Single-residue swaps in a nanobody against a TusA family sulfurtransferase

The site on this target, a TusA family sulfurtransferase from Oceanospirillales, posed a problem of mixed chemistry. Its strands carried valine, isoleucine and methionine side chains among acidic and basic ones, so a binder had to cover nonpolar surface while accommodating charges of both signs. All structures and binding outcomes described here were computed predictions, and none was measured.

Target sequence: MNKQPLSLEGATLPFWRYCSGEQQVIEFDSTGCECPLPMMNAMAGLERIARTGETLVMINGFEPQGLYERVRGCFAWRVEALDERRVMVVFTACDGCESHDFSDRYCKGG

Starting nanobody: QVQLQESGGGLVQPGGSLRLSCAASGSNFDILATGWYRQVPGKERELVATILGSGREIFADSARGRFTISRGNAKNTVYLQMNNLKPEDTAVYYCWSFYWSGYYRSTWGQGTQVTVSS

Residues were numbered sequentially along each chain, without an antibody numbering scheme. Each step made one swap in the binder and was compared with the best design so far.

1. Following S106F, the binder was predicted to bind much less tightly than the starting design. S106, in CDR3, had only grazed the target's R78 and E80, and the variant had no reliable pose. A bulky nonpolar ring may have fitted poorly beside these charged side chains, although such slight contacts could not establish the cause.

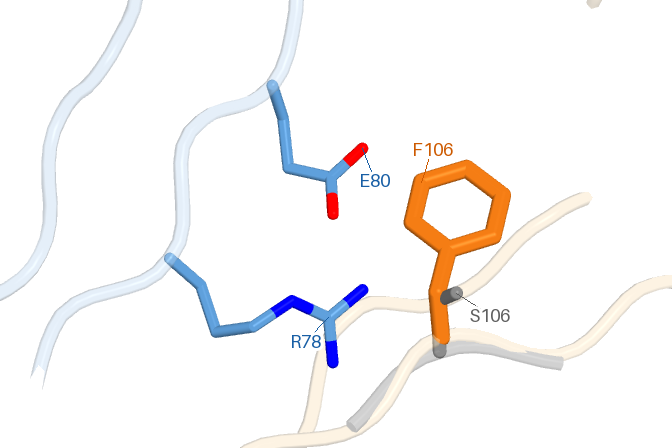
S106F near target R78 and E80, with the old side chain in gray, the new one in orange and target residues in blue. Dashes in these pictures mark polar contacts in a single prediction; some don't hold up in repeat predictions, and the text doesn't count them.

2. There was reason to expect that G53R made binding weaker. G53, in CDR2, had lain at the edge of contact with target N2, Y18 and S20. The variant adopted a different pose, in which the arginine merely brushed target Y106. The original arrangement may have depended on the small size or backbone freedom of glycine.

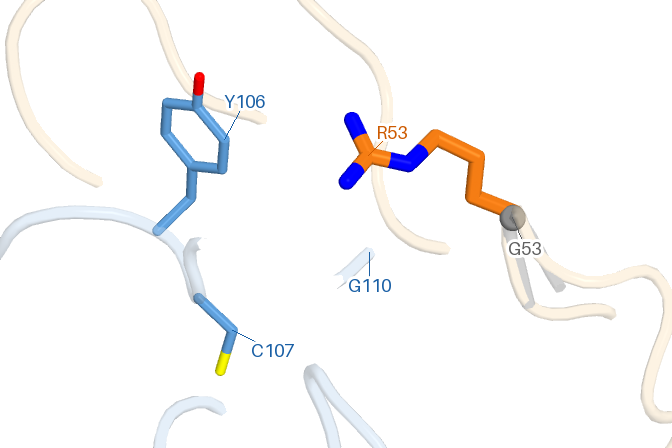
G53R with target Y106, C107 and G110, the old binder laid onto the new pose.

3. After L32N, the modelled binder held the target far more loosely. L32, in CDR1, had rested against a nonpolar patch formed by target V25, V57 and V90, and the variant could not be placed with confidence. Asparagine probably lacked the hydrocarbon surface to cover these valines, which offered its amide no side-chain hydrogen bonds.

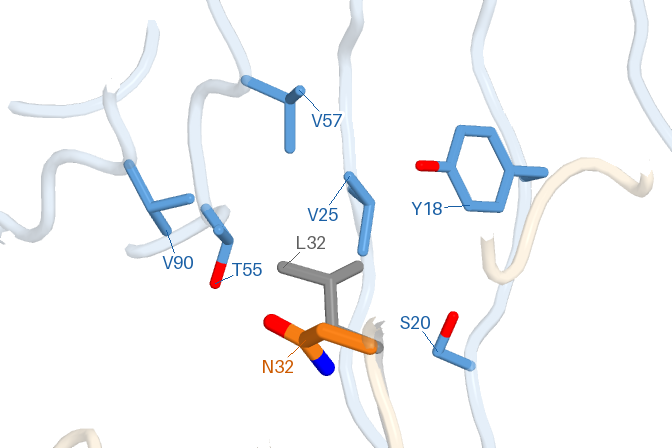
L32N with target V25, V57 and V90, the variant laid onto the earlier pose.

4. Once D30T was introduced, the predicted interaction weakened sharply. D30, in CDR1, had lain against target S20, G21 and Q23 and hydrogen-bonded to the backbone of E22. No dependable pose emerged with threonine, which lacks the charge and branches close to the main chain, and so may have suited this turn of the target poorly.

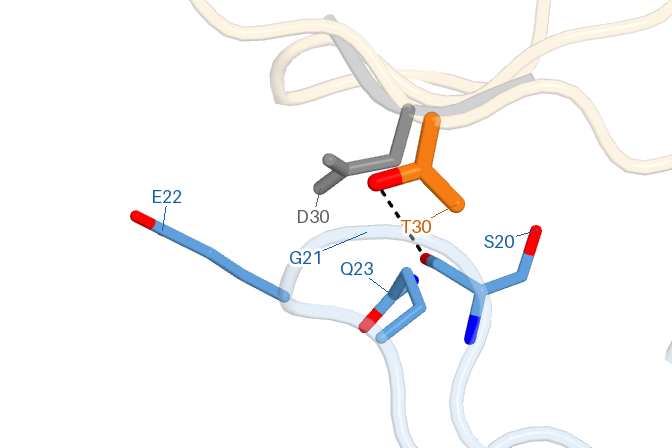
D30T beside target S20, G21, E22 and Q23.

5. The computed consequence of S54N was greatly weakened binding. S54, in CDR2, had touched target Y18 and formed a hydrogen bond with E27, whereas the variant's pose was uncertain. Since asparagine can also form hydrogen bonds, its extra bulk beside Y18 seemed the likelier difficulty.

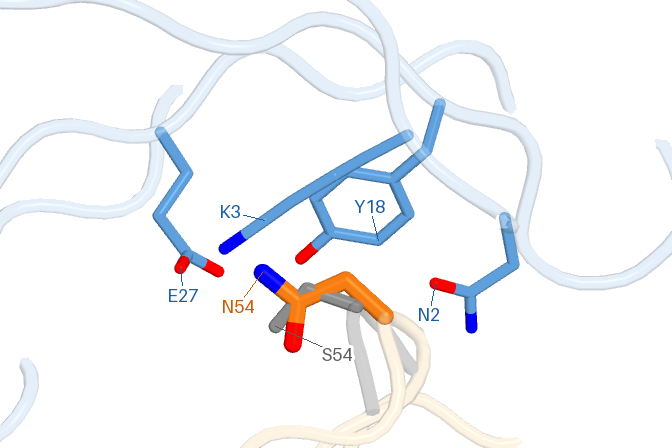
S54N with target Y18 and E27, the variant laid onto the earlier pose.

6. Following D30N, the binder was expected to bind less tightly. The asparagine retained the CDR1 aspartate's contacts with target S20, G21 and Q23, as well as its hydrogen bond to the E22 backbone. The contacts therefore did not explain the decline, although a neutral amide is generally a weaker hydrogen-bond acceptor than a carboxylate.

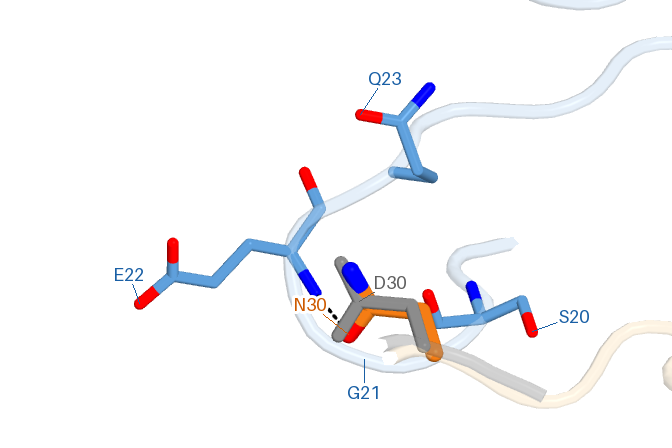
D30N beside target S20, G21, E22 and Q23.

7. The prediction gave reason to expect that Y104D made binding much weaker. Y104, in CDR3, had covered target T55, V90 and T92, with a hydrogen bond to T55 and a backbone hydrogen bond to R78. The variant found no convincing pose. A short, charged side chain presumably could not replace the ring over this largely uncharged surface.

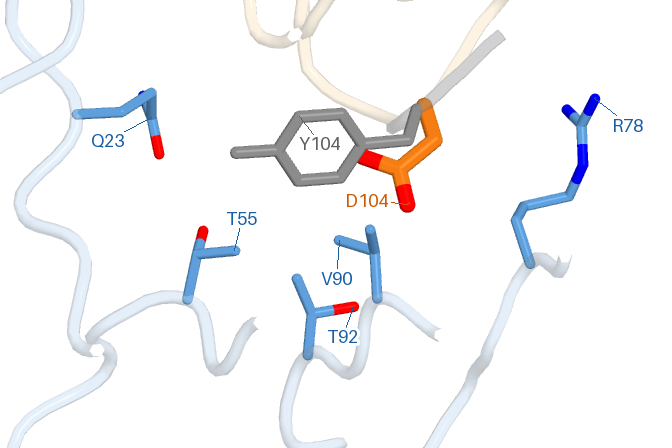
Y104D with target T55, R78, V90 and T92, the variant laid onto the earlier pose.

8. After L32V, the binder's predicted hold on the target was far looser. No well-defined pose remained to replace the one in which the CDR1 leucine met target V25, V57 and V90. Valine is nonpolar but a carbon shorter, so this result and L32N together suggested that the patch required reach and shape as well as hydrophobicity.

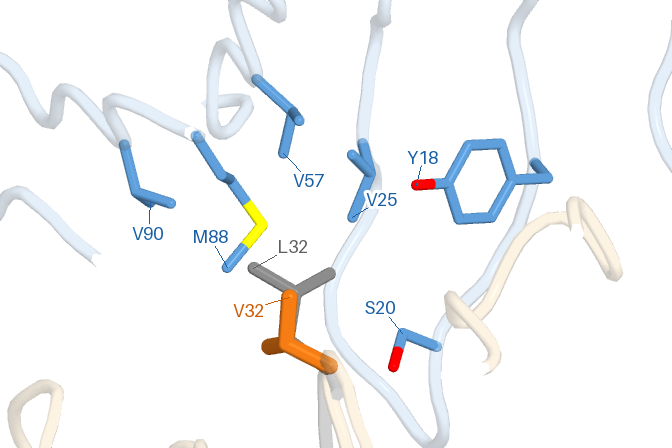
L32V near target V25, V57, M88 and V90.

9. Once Y104R was introduced, the modelled interaction weakened greatly. The CDR3 tyrosine's seat on target T55, V90 and T92 gave way to an unreliable pose. Arginine had ample length, but would have brought a positive charge near target R78. With both charges disfavored here, a neutral ring appeared to suit the surface better.

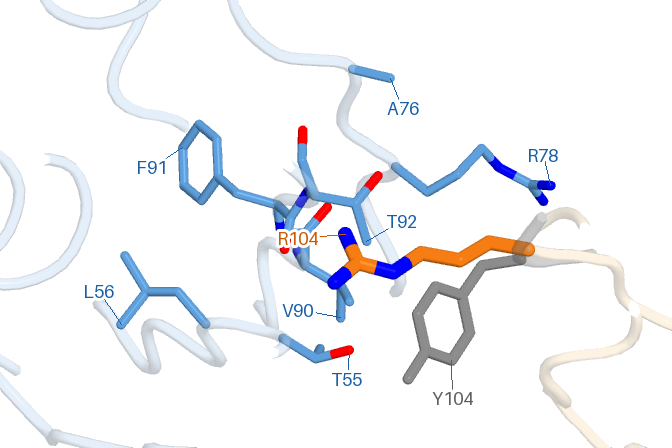
Y104R with target T55, R78, V90 and T92, the variant laid onto the earlier pose.

10. The predicted consequence of D30Y was a large loss of binding strength. The aspartate had fitted against the target's turn from S20 to Q23, but the tyrosine variant could not be positioned reliably. A large ring was probably a poor substitute for a compact hydrogen-bond acceptor next to the E22 backbone.

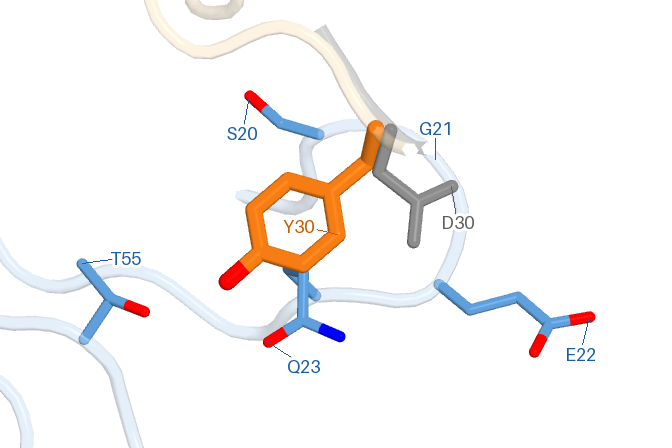
D30Y with target S20, G21, E22 and Q23, the variant laid onto the earlier pose.

11. Following Y104V, the binder was predicted to bind less tightly. Valine touched target R78 and V90 but lost the tyrosine's hydrogen bonds and its contacts with T55 and T92. Elsewhere, binder L32 left the valine patch for target Q23, binder D30 gained a hydrogen bond to the Q23 backbone, and binder A33 met target M88. A small nonpolar residue thus cost less than a charged one, but the full tyrosine seemed to help keep CDR1 seated.

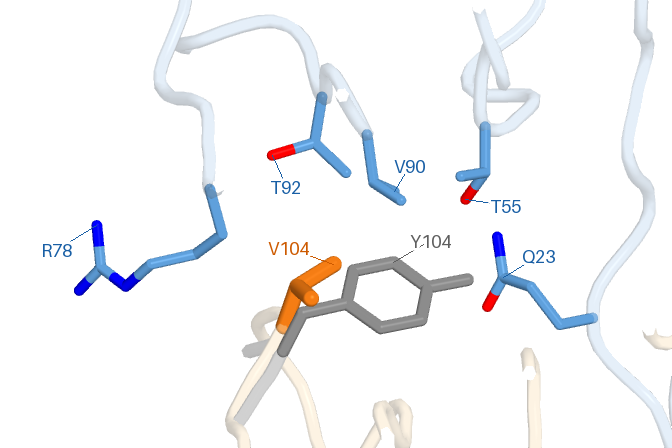
Y104V among target Q23, T55, R78, V90 and T92.

12. There was reason to expect that D30H made binding weaker. The binder took a different pose, and histidine made no lasting target contact in place of the aspartate's hold on the turn around E22. Every replacement for D30 had now fared worse, suggesting that both its shape and its charge mattered.

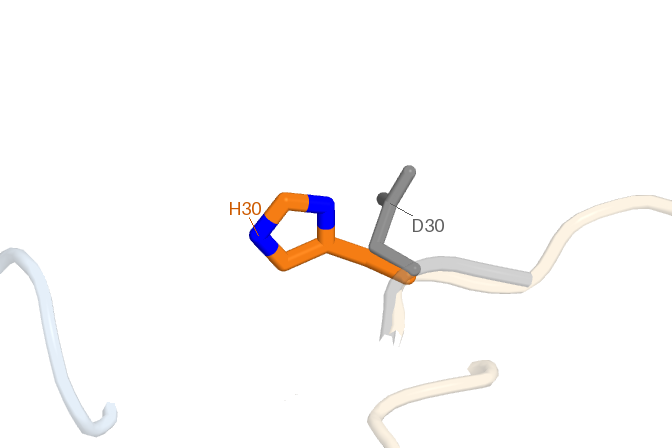
D30H, the old binder laid onto the new pose, with no target residue close enough to be drawn.

13. After F59L, the modelled binder held the target more tightly, and this variant became the best design so far. Position 59, in CDR2, only skimmed target D83 as either phenylalanine or leucine. Direct contacts did not account for the gain. The smaller side chain may have altered how the binder's own neighboring residues settled.

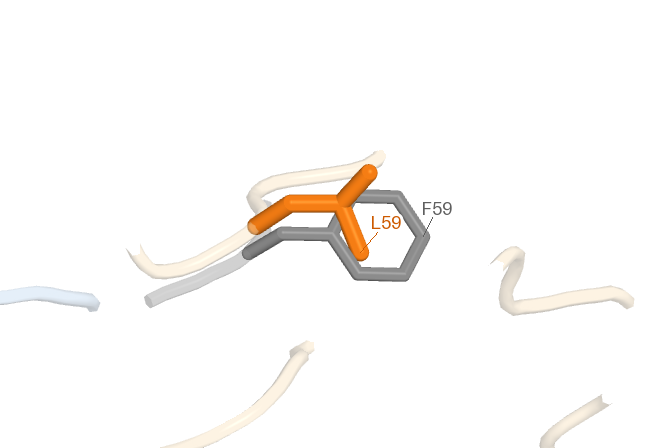
F59L, with no target residue close enough to be drawn.

14. Once W100F was introduced into the F59L design, the predicted interaction weakened markedly. W100, in CDR3, had lain against target Q23, and the variant had no trustworthy pose. Phenylalanine kept the aromatic character, so the broader indole ring may have been needed to cover the glutamine or to support the loop's shape.

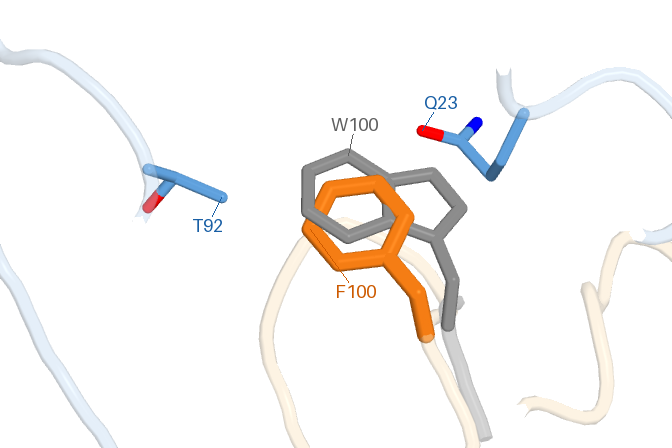
W100F with target Q23 and T92, the variant laid onto the earlier pose.

15. The computed consequence of G53S, also in the F59L design, was much weaker binding. Where the CDR2 glycine had hardly reached target Y18 and S20, serine pressed against S20 and hydrogen-bonded to it, while binder L52 gained contact with target M88. These added contacts did not explain the loss. As with G53R, the loop may have needed a backbone conformation that favors glycine.

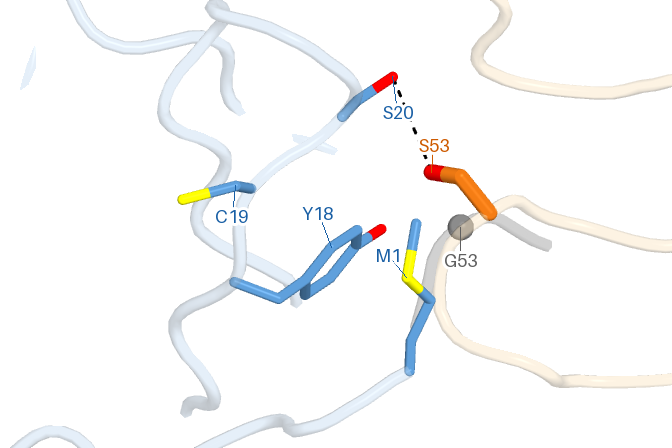
G53S near target M1, Y18, C19 and S20.

16. Following R56S, the binder was predicted to bind more tightly than the F59L design, and the variant carrying both swaps became the best design so far. R56, in CDR2, had formed a salt bridge with target D29 and touched I59, but had also sat near the like-charged R86. Serine only brushed target K3, and binder S54 lost its hydrogen bond to target E27. Relief from repulsion, or from confining a long, flexible side chain, may have outweighed these losses.

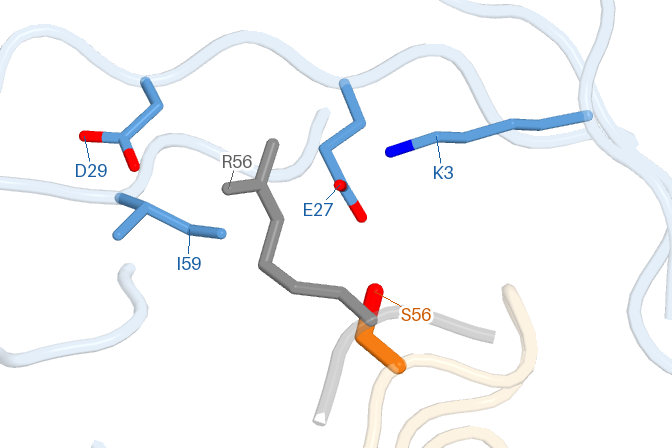
R56S near target K3, E27, D29 and I59.

17. There was reason to expect that S54R, added to F59L and R56S, made binding far weaker. S54 still lay against target Y18, whereas the variant had no credible pose. Because the hydrogen bond to target E27 was already absent, its loss could not be the cause. Together with S54N, the result pointed to limited room at this CDR2 position.

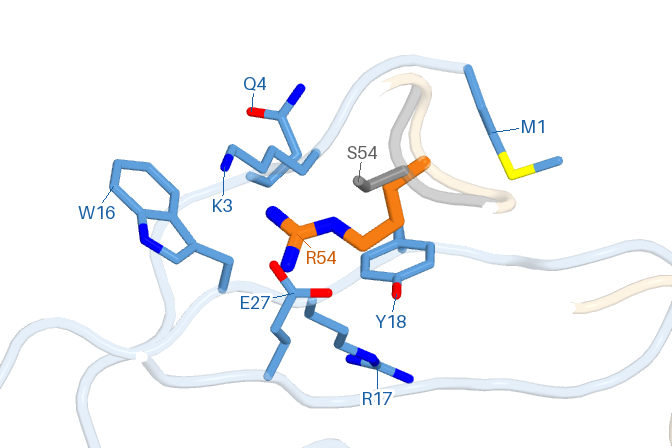
S54R with target K3, Y18 and E27, the variant laid onto the earlier pose.

18. After G53L, the binder was predicted to hold the target more loosely than the design with F59L and R56S alone. Glycine had made only marginal contact with target M1, Y18, C19 and S20. Leucine settled against Y18 and S20, but binder D30 no longer packed against target E22. Since serine had fared even worse than leucine or arginine, the absence of a side chain seemed to matter more than the size of the replacement.

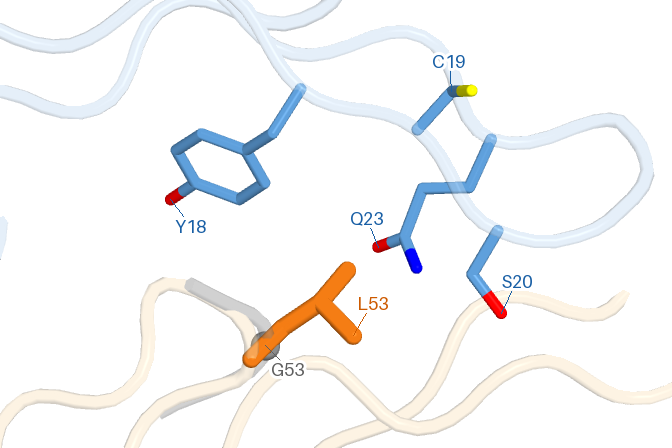
G53L beside target Y18, C19, S20 and Q23.

The best design overall carried F59L and R56S, both in CDR2. It was predicted to bind far better than the starting nanobody, and its interface was modelled with confidence.

Final nanobody: QVQLQESGGGLVQPGGSLRLSCAASGSNFDILATGWYRQVPGKERELVATILGSGSEILADSARGRFTISRGNAKNTVYLQMNNLKPEDTAVYYCWSFYWSGYYRSTWGQGTQVTVSS

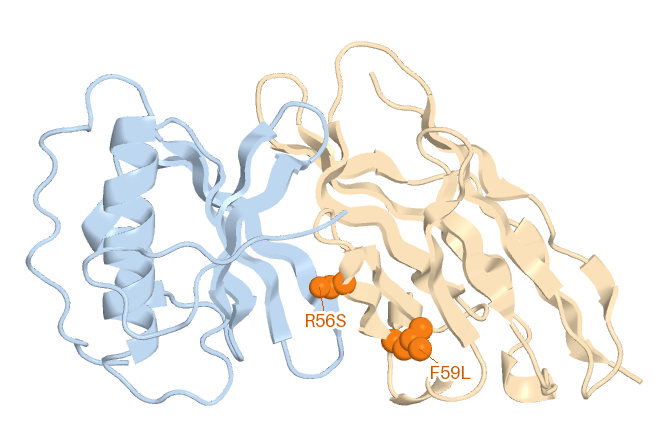
The final complex, with the target in pale blue, the binder in pale orange and the side chains that differ from the start as orange spheres.

For this target, the predictions favored an interface carried by a leucine at binder position 32 over target V25, V57 and V90, and a tyrosine at 104 across T55, V90 and T92. At the target's turn around E22, they favored an aspartate at 30 to bond with the backbone and a tryptophan at 100 against Q23. In CDR2, they favored glycine at 53, a small serine at 54 beside target Y18, serine over arginine at 56, and leucine over phenylalanine at 59.

Other contacts in the final model were never tested by a swap. Binder W96 and F98 lay against target E80, with F98 also reaching R78 and V90. Binder L47 and I58 met target L82 and D83, and binder D61 formed a salt bridge with target R85.

The predictions argued against shortening L32 or making it polar, shrinking or charging Y104, reducing the ring at 100, replacing D30, and adding bulk at binder positions 53, 54 or 106. An extra hydrogen bond or salt bridge did not by itself signal better predicted binding, and both gains came from smaller side chains at the margin of the interface.